The starting design was a nanobody modelled with all three CDR loops against the strands of its target, a type III secretion system apparatus protein from Candidatus Hamiltonella defensa.

Target sequence: MDINLVVTRNLQLFVRLAQLPCESIESCMEWRIGQRVVFLEVRQQRVLLTTGRLQEYANNTQLFDLQKRWRLERFQGIPQRIYLLNAGVMVSCCFDFSSRAELWYQIYLQQYVLLRSLPGTWS

Starting nanobody: QVQLVESGGGLVQAGGSLRLSCAASGFTDEISSLRWYRQAPGKEREWVAAISVLFRREYYADSVKGRFTISRDNAKNTVYLQMNSLKPEDTAVYYCNVKVYSSGRISTSYWGQGTQVTVSA

The predicted pose of the binder on its target:
Amino acid sequence: MDINLVVTRNLQLFVRLAQLPCESIESCMEWRIGQRVVFLEVRQQRVLLTTGRLQEYANNTQLFDLQKRWRLERFQGIPQRIYLLNAGVMVSCCFDFSSRAELWYQIYLQQYVLLRSLPGTWS
Amino acid sequence: QVQLVESGGGLVQAGGSLRLSCAASGFTDEISSLRWYRQAPGKEREWVAAISVLFRREYYADSVKGRFTISRDNAKNTVYLQMNSLKPEDTAVYYCNVKVYSSGRISTSYWGQGTQVTVSA
Repeated sequence: MDINLVVTRNLQLFVRLAQLPCESIESCMEWRIGQRVVFLEVRQQRVLLTTGRLQEYANNTQLFDLQKRWRLERFQGIPQRIYLLNAGVMVSCCFDFSSRAELWYQIYLQQYVLLRSLPGTWS
Repeated sequence: QVQLVESGGGLVQAGGSLRLSCAASGFTDEISSLRWYRQAPGKEREWVAAISVLFRREYYADSVKGRFTISRDNAKNTVYLQMNSLKPEDTAVYYCNVKVYSSGRISTSYWGQGTQVTVSA
């Protein structure tokens, strides 16, 4: 799989903006900072960005609360998928290769704001 | 100490199959991902496949998707790469890689010694 140079440069810029340690750009990158996770995946000509809040017993009430709170305009028209894993609550979206790292970073920040709106101790 | 030992490489004709294994031992930190890379002569090392432990998902480079399968046997601490429909361009040294979660970040990779895969026309 070849990540083209434009996407690679945008990924490098994104990880710098987000202050995520990165030795090399790969098509599947994952970071865990306390109880926060960040996941980047490049596949099928798209970039998938996921931010998550780790917690031992995430439940449907938290999922419902986030789904009620998110607004498309706060994410610049980019739909967010909110879901549960055994490990916690995740907020994920897709970007096409025509988008830029600055957009990815702004959406990343809004994913974090959304997750932070849940009650309880964070990170 | 952390050890990764690859096996299962060899010479095979195009269209054939091989199963690579990577025996992992000595880990004290939580494993975040298990990965396979390959390096052909004169080329840079490239990523082939990964398992994310947190997301419980398998990921593949486009060049191998549909042909290769990564899997894990937790009971044996072994990572596998099933390689089907092999092509001459799959010829490379294949490396096992494990990334661990340490101090709130993915900061440490461990590499195996590599196993040679040669696919003849």

Residues are numbered sequentially along each chain, not by an antibody scheme. All structures and binding changes were computed, and none was checked by measurement.

In CDR1, the binder's Glu30 and Arg35 formed salt bridges with the target's Arg32 and Glu26, respectively. In CDR2, Phe55 lay against a largely hydrophobic target patch including Phe39, Leu85 and Met90, while Tyr59 rested on the target's Cys28, Phe39 and Glu41. CDR3 ran along target residues Glu30 to Ile33.

Trial 1 combined the swaps S52Y, Y59H and Y101Q, and predicted binding stayed about the same. The binder's Tyr52 traded a hydrogen bond to target Glu30 for packing on Cys28 and Phe39. His59 no longer reached target Phe39, and Gln101 lay on target Trp31 instead of Arg32. Gains and losses may have cancelled, and the starting design stayed.

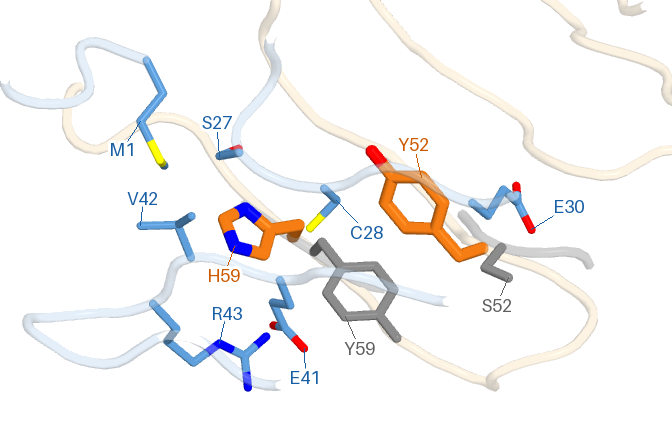
Y59H and S52Y near target Cys28, Glu30 and Glu41, with old side chains gray, new ones orange and target residues blue. These views use one predicted model apiece and draw its polar contacts as dashes; the text follows the consensus of the predictions, so the two can differ.

With F55L, Y101W, S103G and G104S, trial 2 was predicted to bind more tightly. The binder's smaller Leu55 kept only target Phe39 from the old patch, while the broader Trp101 covered target Val37 as well as Arg32. Position 103 had no steady contact either way, and Ser104 lost the glycine's backbone hydrogen bond to target Ile33. The pose shifted, and binder Arg57 gained a salt bridge to target Glu41. No swap could be credited alone, and all four entered the best design so far.

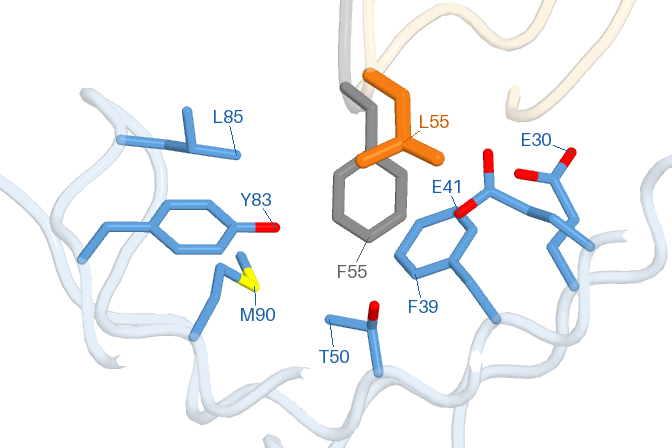
F55L beside target Phe39, Leu85 and Met90.

Trial 3 introduced E30D, L54T, L55K and R57I and was predicted to bind far more weakly, with no reliable placement on the target. The binder's Glu30 had only grazed the target, but both leucines had packed on target Phe39, and Arg57 had paired with target Glu41. Putting polar groups on a greasy patch while removing a salt bridge plausibly explained the setback.

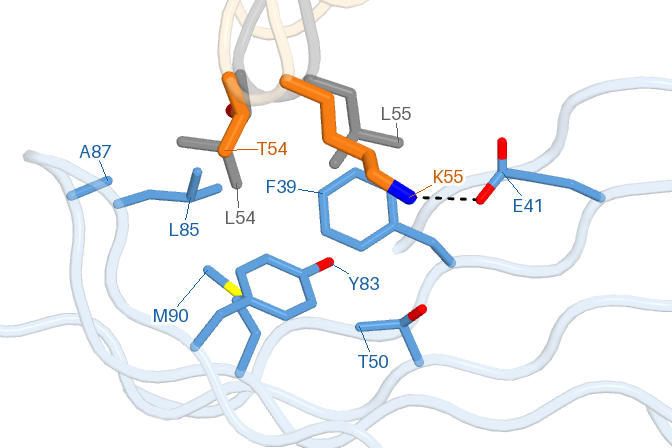
L54T and L55K near target Phe39, Leu85 and Met90.

L55Y alone, in trial 4, also gave much weaker predicted binding. The binder's Leu55 had rested on target Phe39, whereas the tyrosine variant could not be positioned with confidence. A larger, hydroxyl-bearing ring may have fitted poorly in the shifted pose.

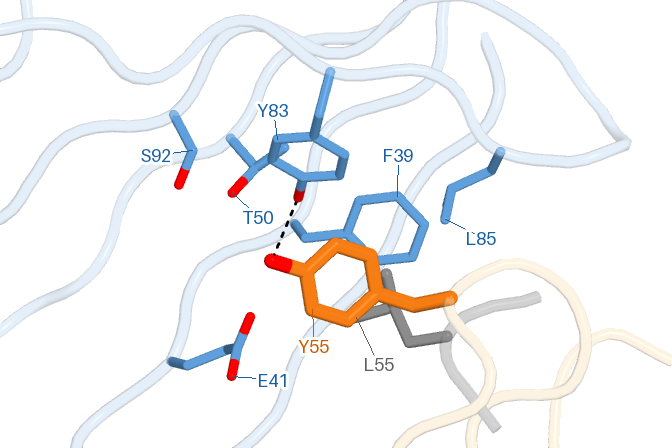
L55Y with target Phe39, Tyr83 and Leu85.

Trial 5 brought S33T, S52L and K99R, and the nanobody was predicted to bind more tightly. Its Thr33 preserved the serine's hydrogen bond to target Glu30. Leu52 gave up a bond to that same glutamate and packed on target Cys28 and Glu41. Arg99 formed a salt bridge with target Glu26, which the lysine had stopped reaching. Added packing and charge pairing could both have helped, and the three swaps were carried forward.

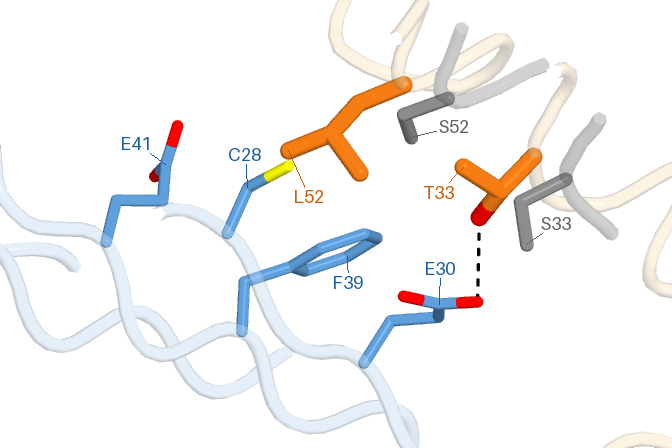
S52L and S33T near target Cys28, Glu30 and Glu41.

In trial 6, R35I, L54I and L55F were predicted to weaken binding sharply, and no dependable pose emerged. The binder's Arg35 had formed salt bridges with target Glu26 and Glu30 and a hydrogen bond to the Cys28 backbone, none of which an isoleucine side chain can make. Both leucines on target Phe39 changed shape too, so the cause could not be isolated.

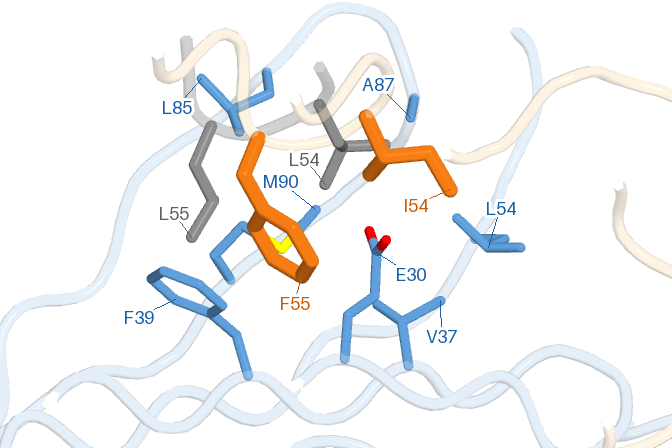
L55F and L54I beside target Phe39, Ala87 and Met90.

Trial 7, carrying R57P, Y59R and S104T, was predicted to bind far more weakly, with its position on the target uncertain. The binder's Arg57 and Tyr59 had both held target Glu41, while Ser104 had merely brushed target Arg32. Proline cannot form a salt bridge, and an arginine at 59 might have been repelled by target Arg43.

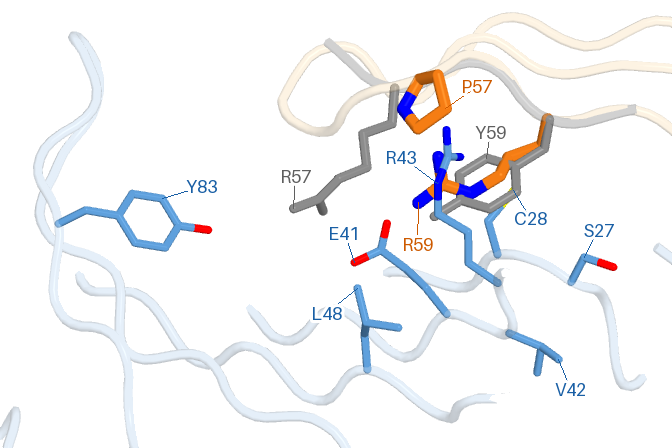
Y59R and R57P laid onto the earlier design's pose, near target Cys28, Glu41 and Arg43.

The single swap V53N in trial 8 led to weaker predicted binding. Neither side chain touched the target steadily, so direct contacts did not explain this. Elsewhere, the binder's framework residues Tyr37 and Trp47 lost contacts with target Glu26 and Ser27, respectively, hinting at an indirect effect on how the nanobody sat.

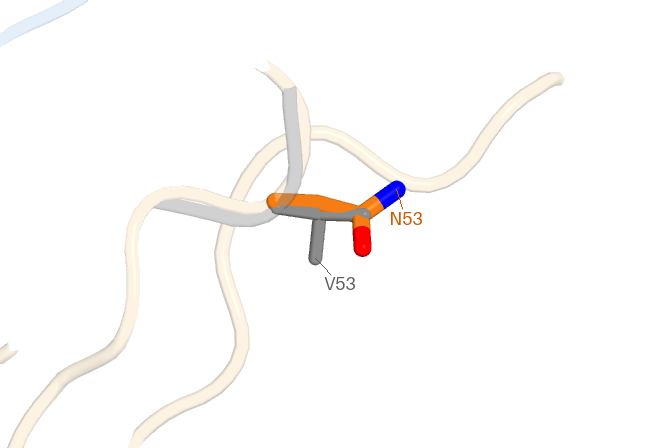
V53N, with no target residue close enough to draw.

For trial 9 the swaps were T33E, L55I and I106P, and predicted binding was much weaker. The binder's Glu33 bonded to the backbone of target Glu30 but brought two negative charges together, a likely penalty. Ile55 added contact with target Leu85, while Pro106 largely lost the packing on target Pro21. The pose moved, and binder Arg35 lost its salt bridge to target Glu30.

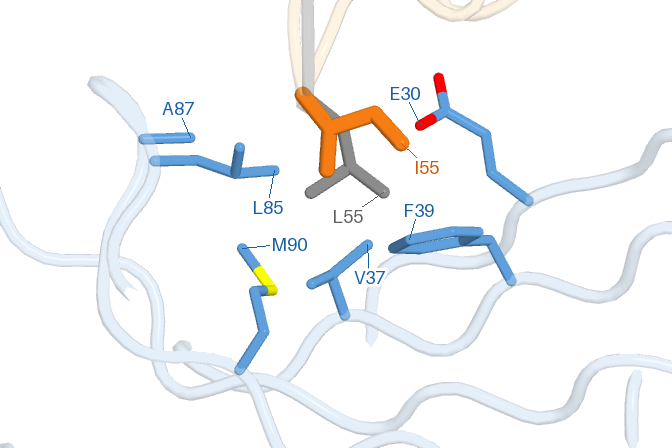
L55I near target Phe39 and Leu85, with the old binder laid onto the new pose.

Trial 10 tested R56K, which left predicted binding essentially unchanged. The binder's arginine had only skimmed target Asn86, and the lysine had no steady partner. This conservative swap at the fringe was not kept.

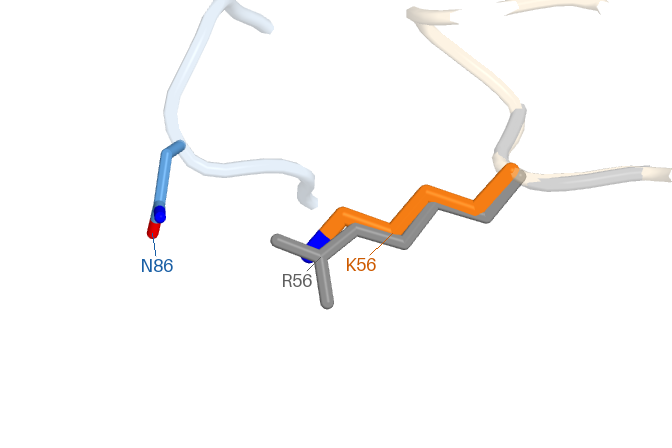
R56K near target Asn86.

After D29F in trial 11, the nanobody was predicted to bind far more tightly. Neither the aspartate nor the phenylalanine made steady target contact, so the effect was presumably indirect, perhaps through the shape of CDR1. Binder Ile31 now packed on target Leu54, binder Arg57 packed on target Arg43, and binder Arg105 formed a backbone hydrogen bond with target Arg32. Some polar contacts to target Glu26 and Glu30 were lost, yet this became the best design so far.

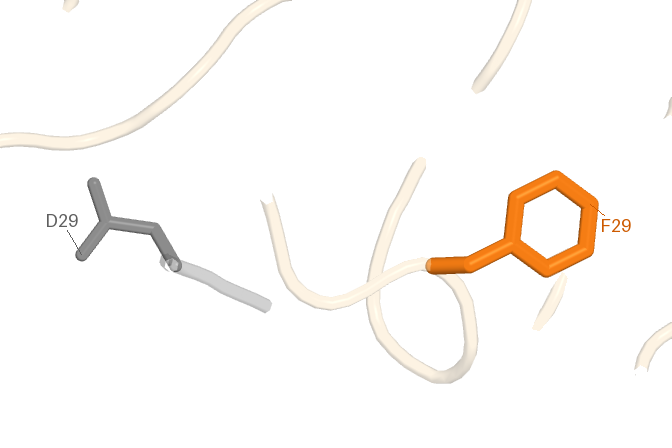
D29F, with the old binder laid onto the new pose and no target residue close enough to draw.

Trial 12 made T33A, W101Y and S104G, with little change in predicted binding. The binder's Ala33 packed on target Glu30 instead of hydrogen bonding to it, while Tyr101 bonded to that residue's backbone and still covered target Trp31 and Arg32. Gly104 barely reached target Ile33. New salt bridges from binder Arg35 and Arg99 to target Glu30 may have offset the losses. The swaps were dropped.

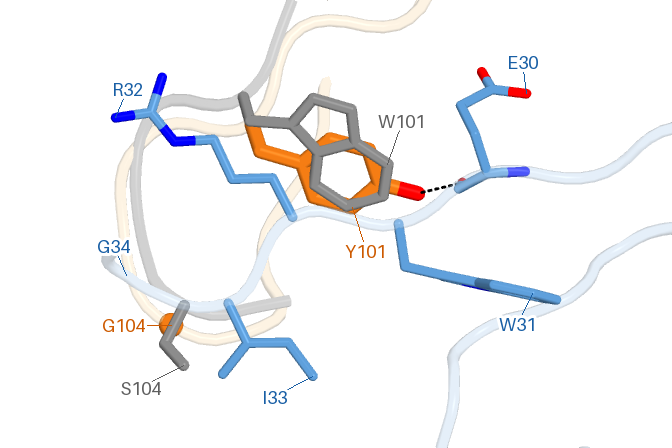
W101Y and S104G along target Glu30, Trp31, Arg32 and Ile33.

With A50S, trial 13 was predicted to bind about as tightly as the best design so far, which stayed in place. Both small side chains only grazed target Cys28. Binder Arg35 lost its hydrogen bond to that cysteine's backbone at no evident cost.

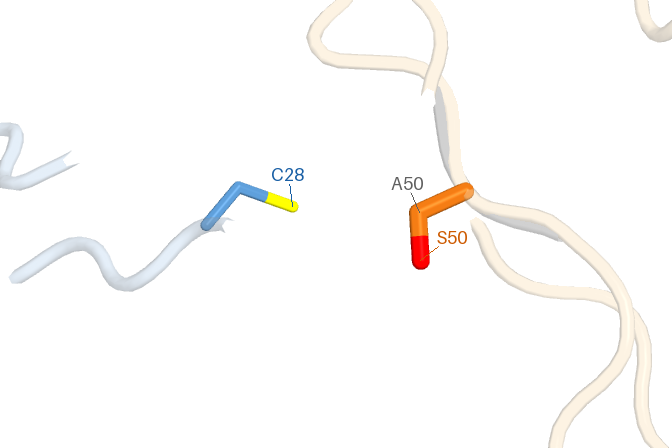
A50S beside target Cys28.

Trial 14 shortened one side chain through L54V and was predicted to bind more weakly. The binder's leucine had packed on target Phe39, Leu85 and Met90. Valine kept Phe39 but touched Ala87 in place of the other two, suggesting that leucine's reach and shape filled this hydrophobic patch better.

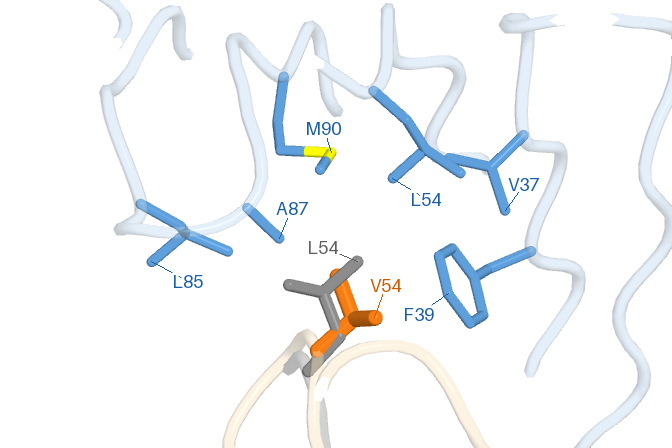
L54V against target Phe39, Leu85, Ala87 and Met90.

T33S, R57E and E58Q, in trial 15, produced a large fall in predicted binding and no trustworthy pose. Serine at binder position 33 had bonded to target Glu30 in earlier designs, and binder Glu58 had used its backbone to hold target Arg43. That left R57E as the likeliest cause, since it replaced target Glu41's positive partner with a like charge.

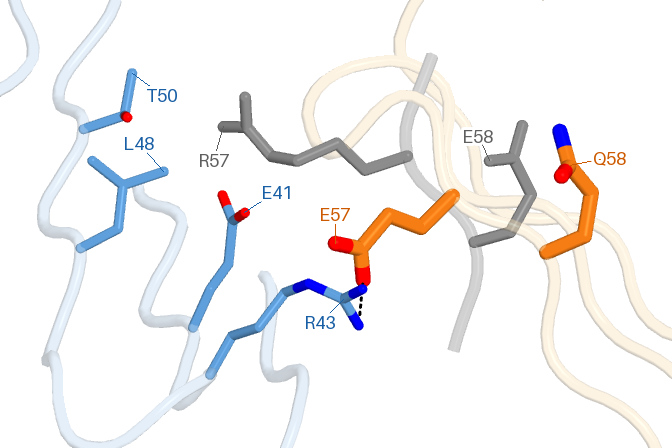
R57E and E58Q near target Glu41 and Arg43.

Trial 16 joined E30D, L52Y, L55F and Y59A, and the variant was predicted to bind much more weakly. Binder position 30 had little contact before or after. Tyr52 bonded to the backbone of target Cys28, and Phe55 spread over the hydrophobic patch, but binder Leu54 lost target Phe39. Ala59 surrendered the tyrosine's hold on target Glu41 and Arg43. The aromatic rings' new contacts apparently could not make up for what was lost.

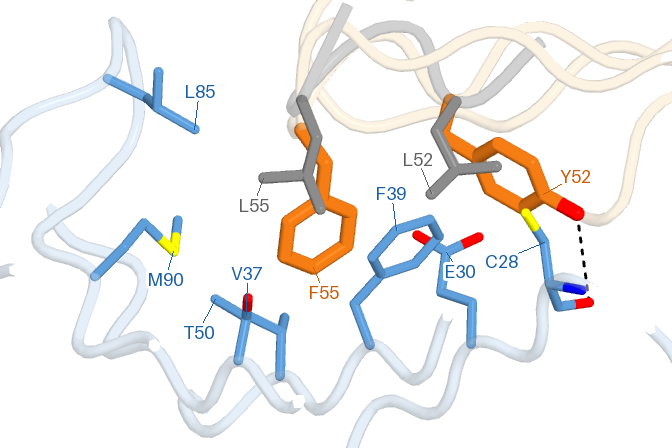
L55F and L52Y near target Cys28, Glu30, Phe39 and Met90.

The best design overall came from trial 11 and carried D29F, S33T, S52L, F55L, K99R, Y101W, S103G and G104S. It had a confidently modelled interface and was predicted to bind far more tightly than the starting nanobody.

Final sequence: QVQLVESGGGLVQAGGSLRLSCAASGFTFEISTLRWYRQAPGKEREWVAAILVLLRREYYADSVKGRFTISRDNAKNTVYLQMNSLKPEDTAVYYCNVRVWSGSRISTSYWGQGTQVTVSA

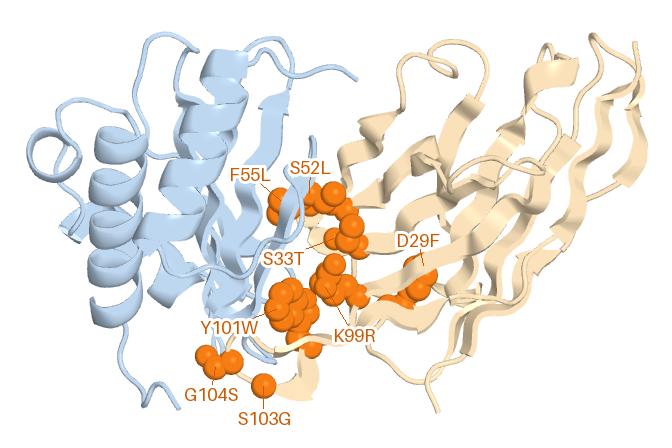
The whole final complex, with the target pale blue, the binder pale orange and side chains that differ from the start as orange spheres.

For this target, the predictions favored a hydrophobic CDR2 flanked by polar anchors. Leucines at binder positions 52, 54 and 55 gathered around target Phe39, with Leu54 extending to target Leu85 and Met90. Beside them, the favored design held target Glu41 with a positive Arg57 and an aromatic, hydrogen-bonding Tyr59, and target Glu26 with Arg35. It placed a small residue at 33 against target Glu30 and an aromatic ring at 101 over target Trp31 and Arg32. Phe29 and Val53 were preferred despite making no steady target contact, while positions 50 and 56 tolerated conservative swaps.

The clearest swaps to avoid, each predicted to weaken binding on its own, were valine at 54, tyrosine at 55 and asparagine at 53. Less certainly, because these came in combinations, the predictions disfavored acidic residues facing the target's glutamates, a return to phenylalanine at 55, and the removal of the binder's Arg35, Arg57 or the ring at 59.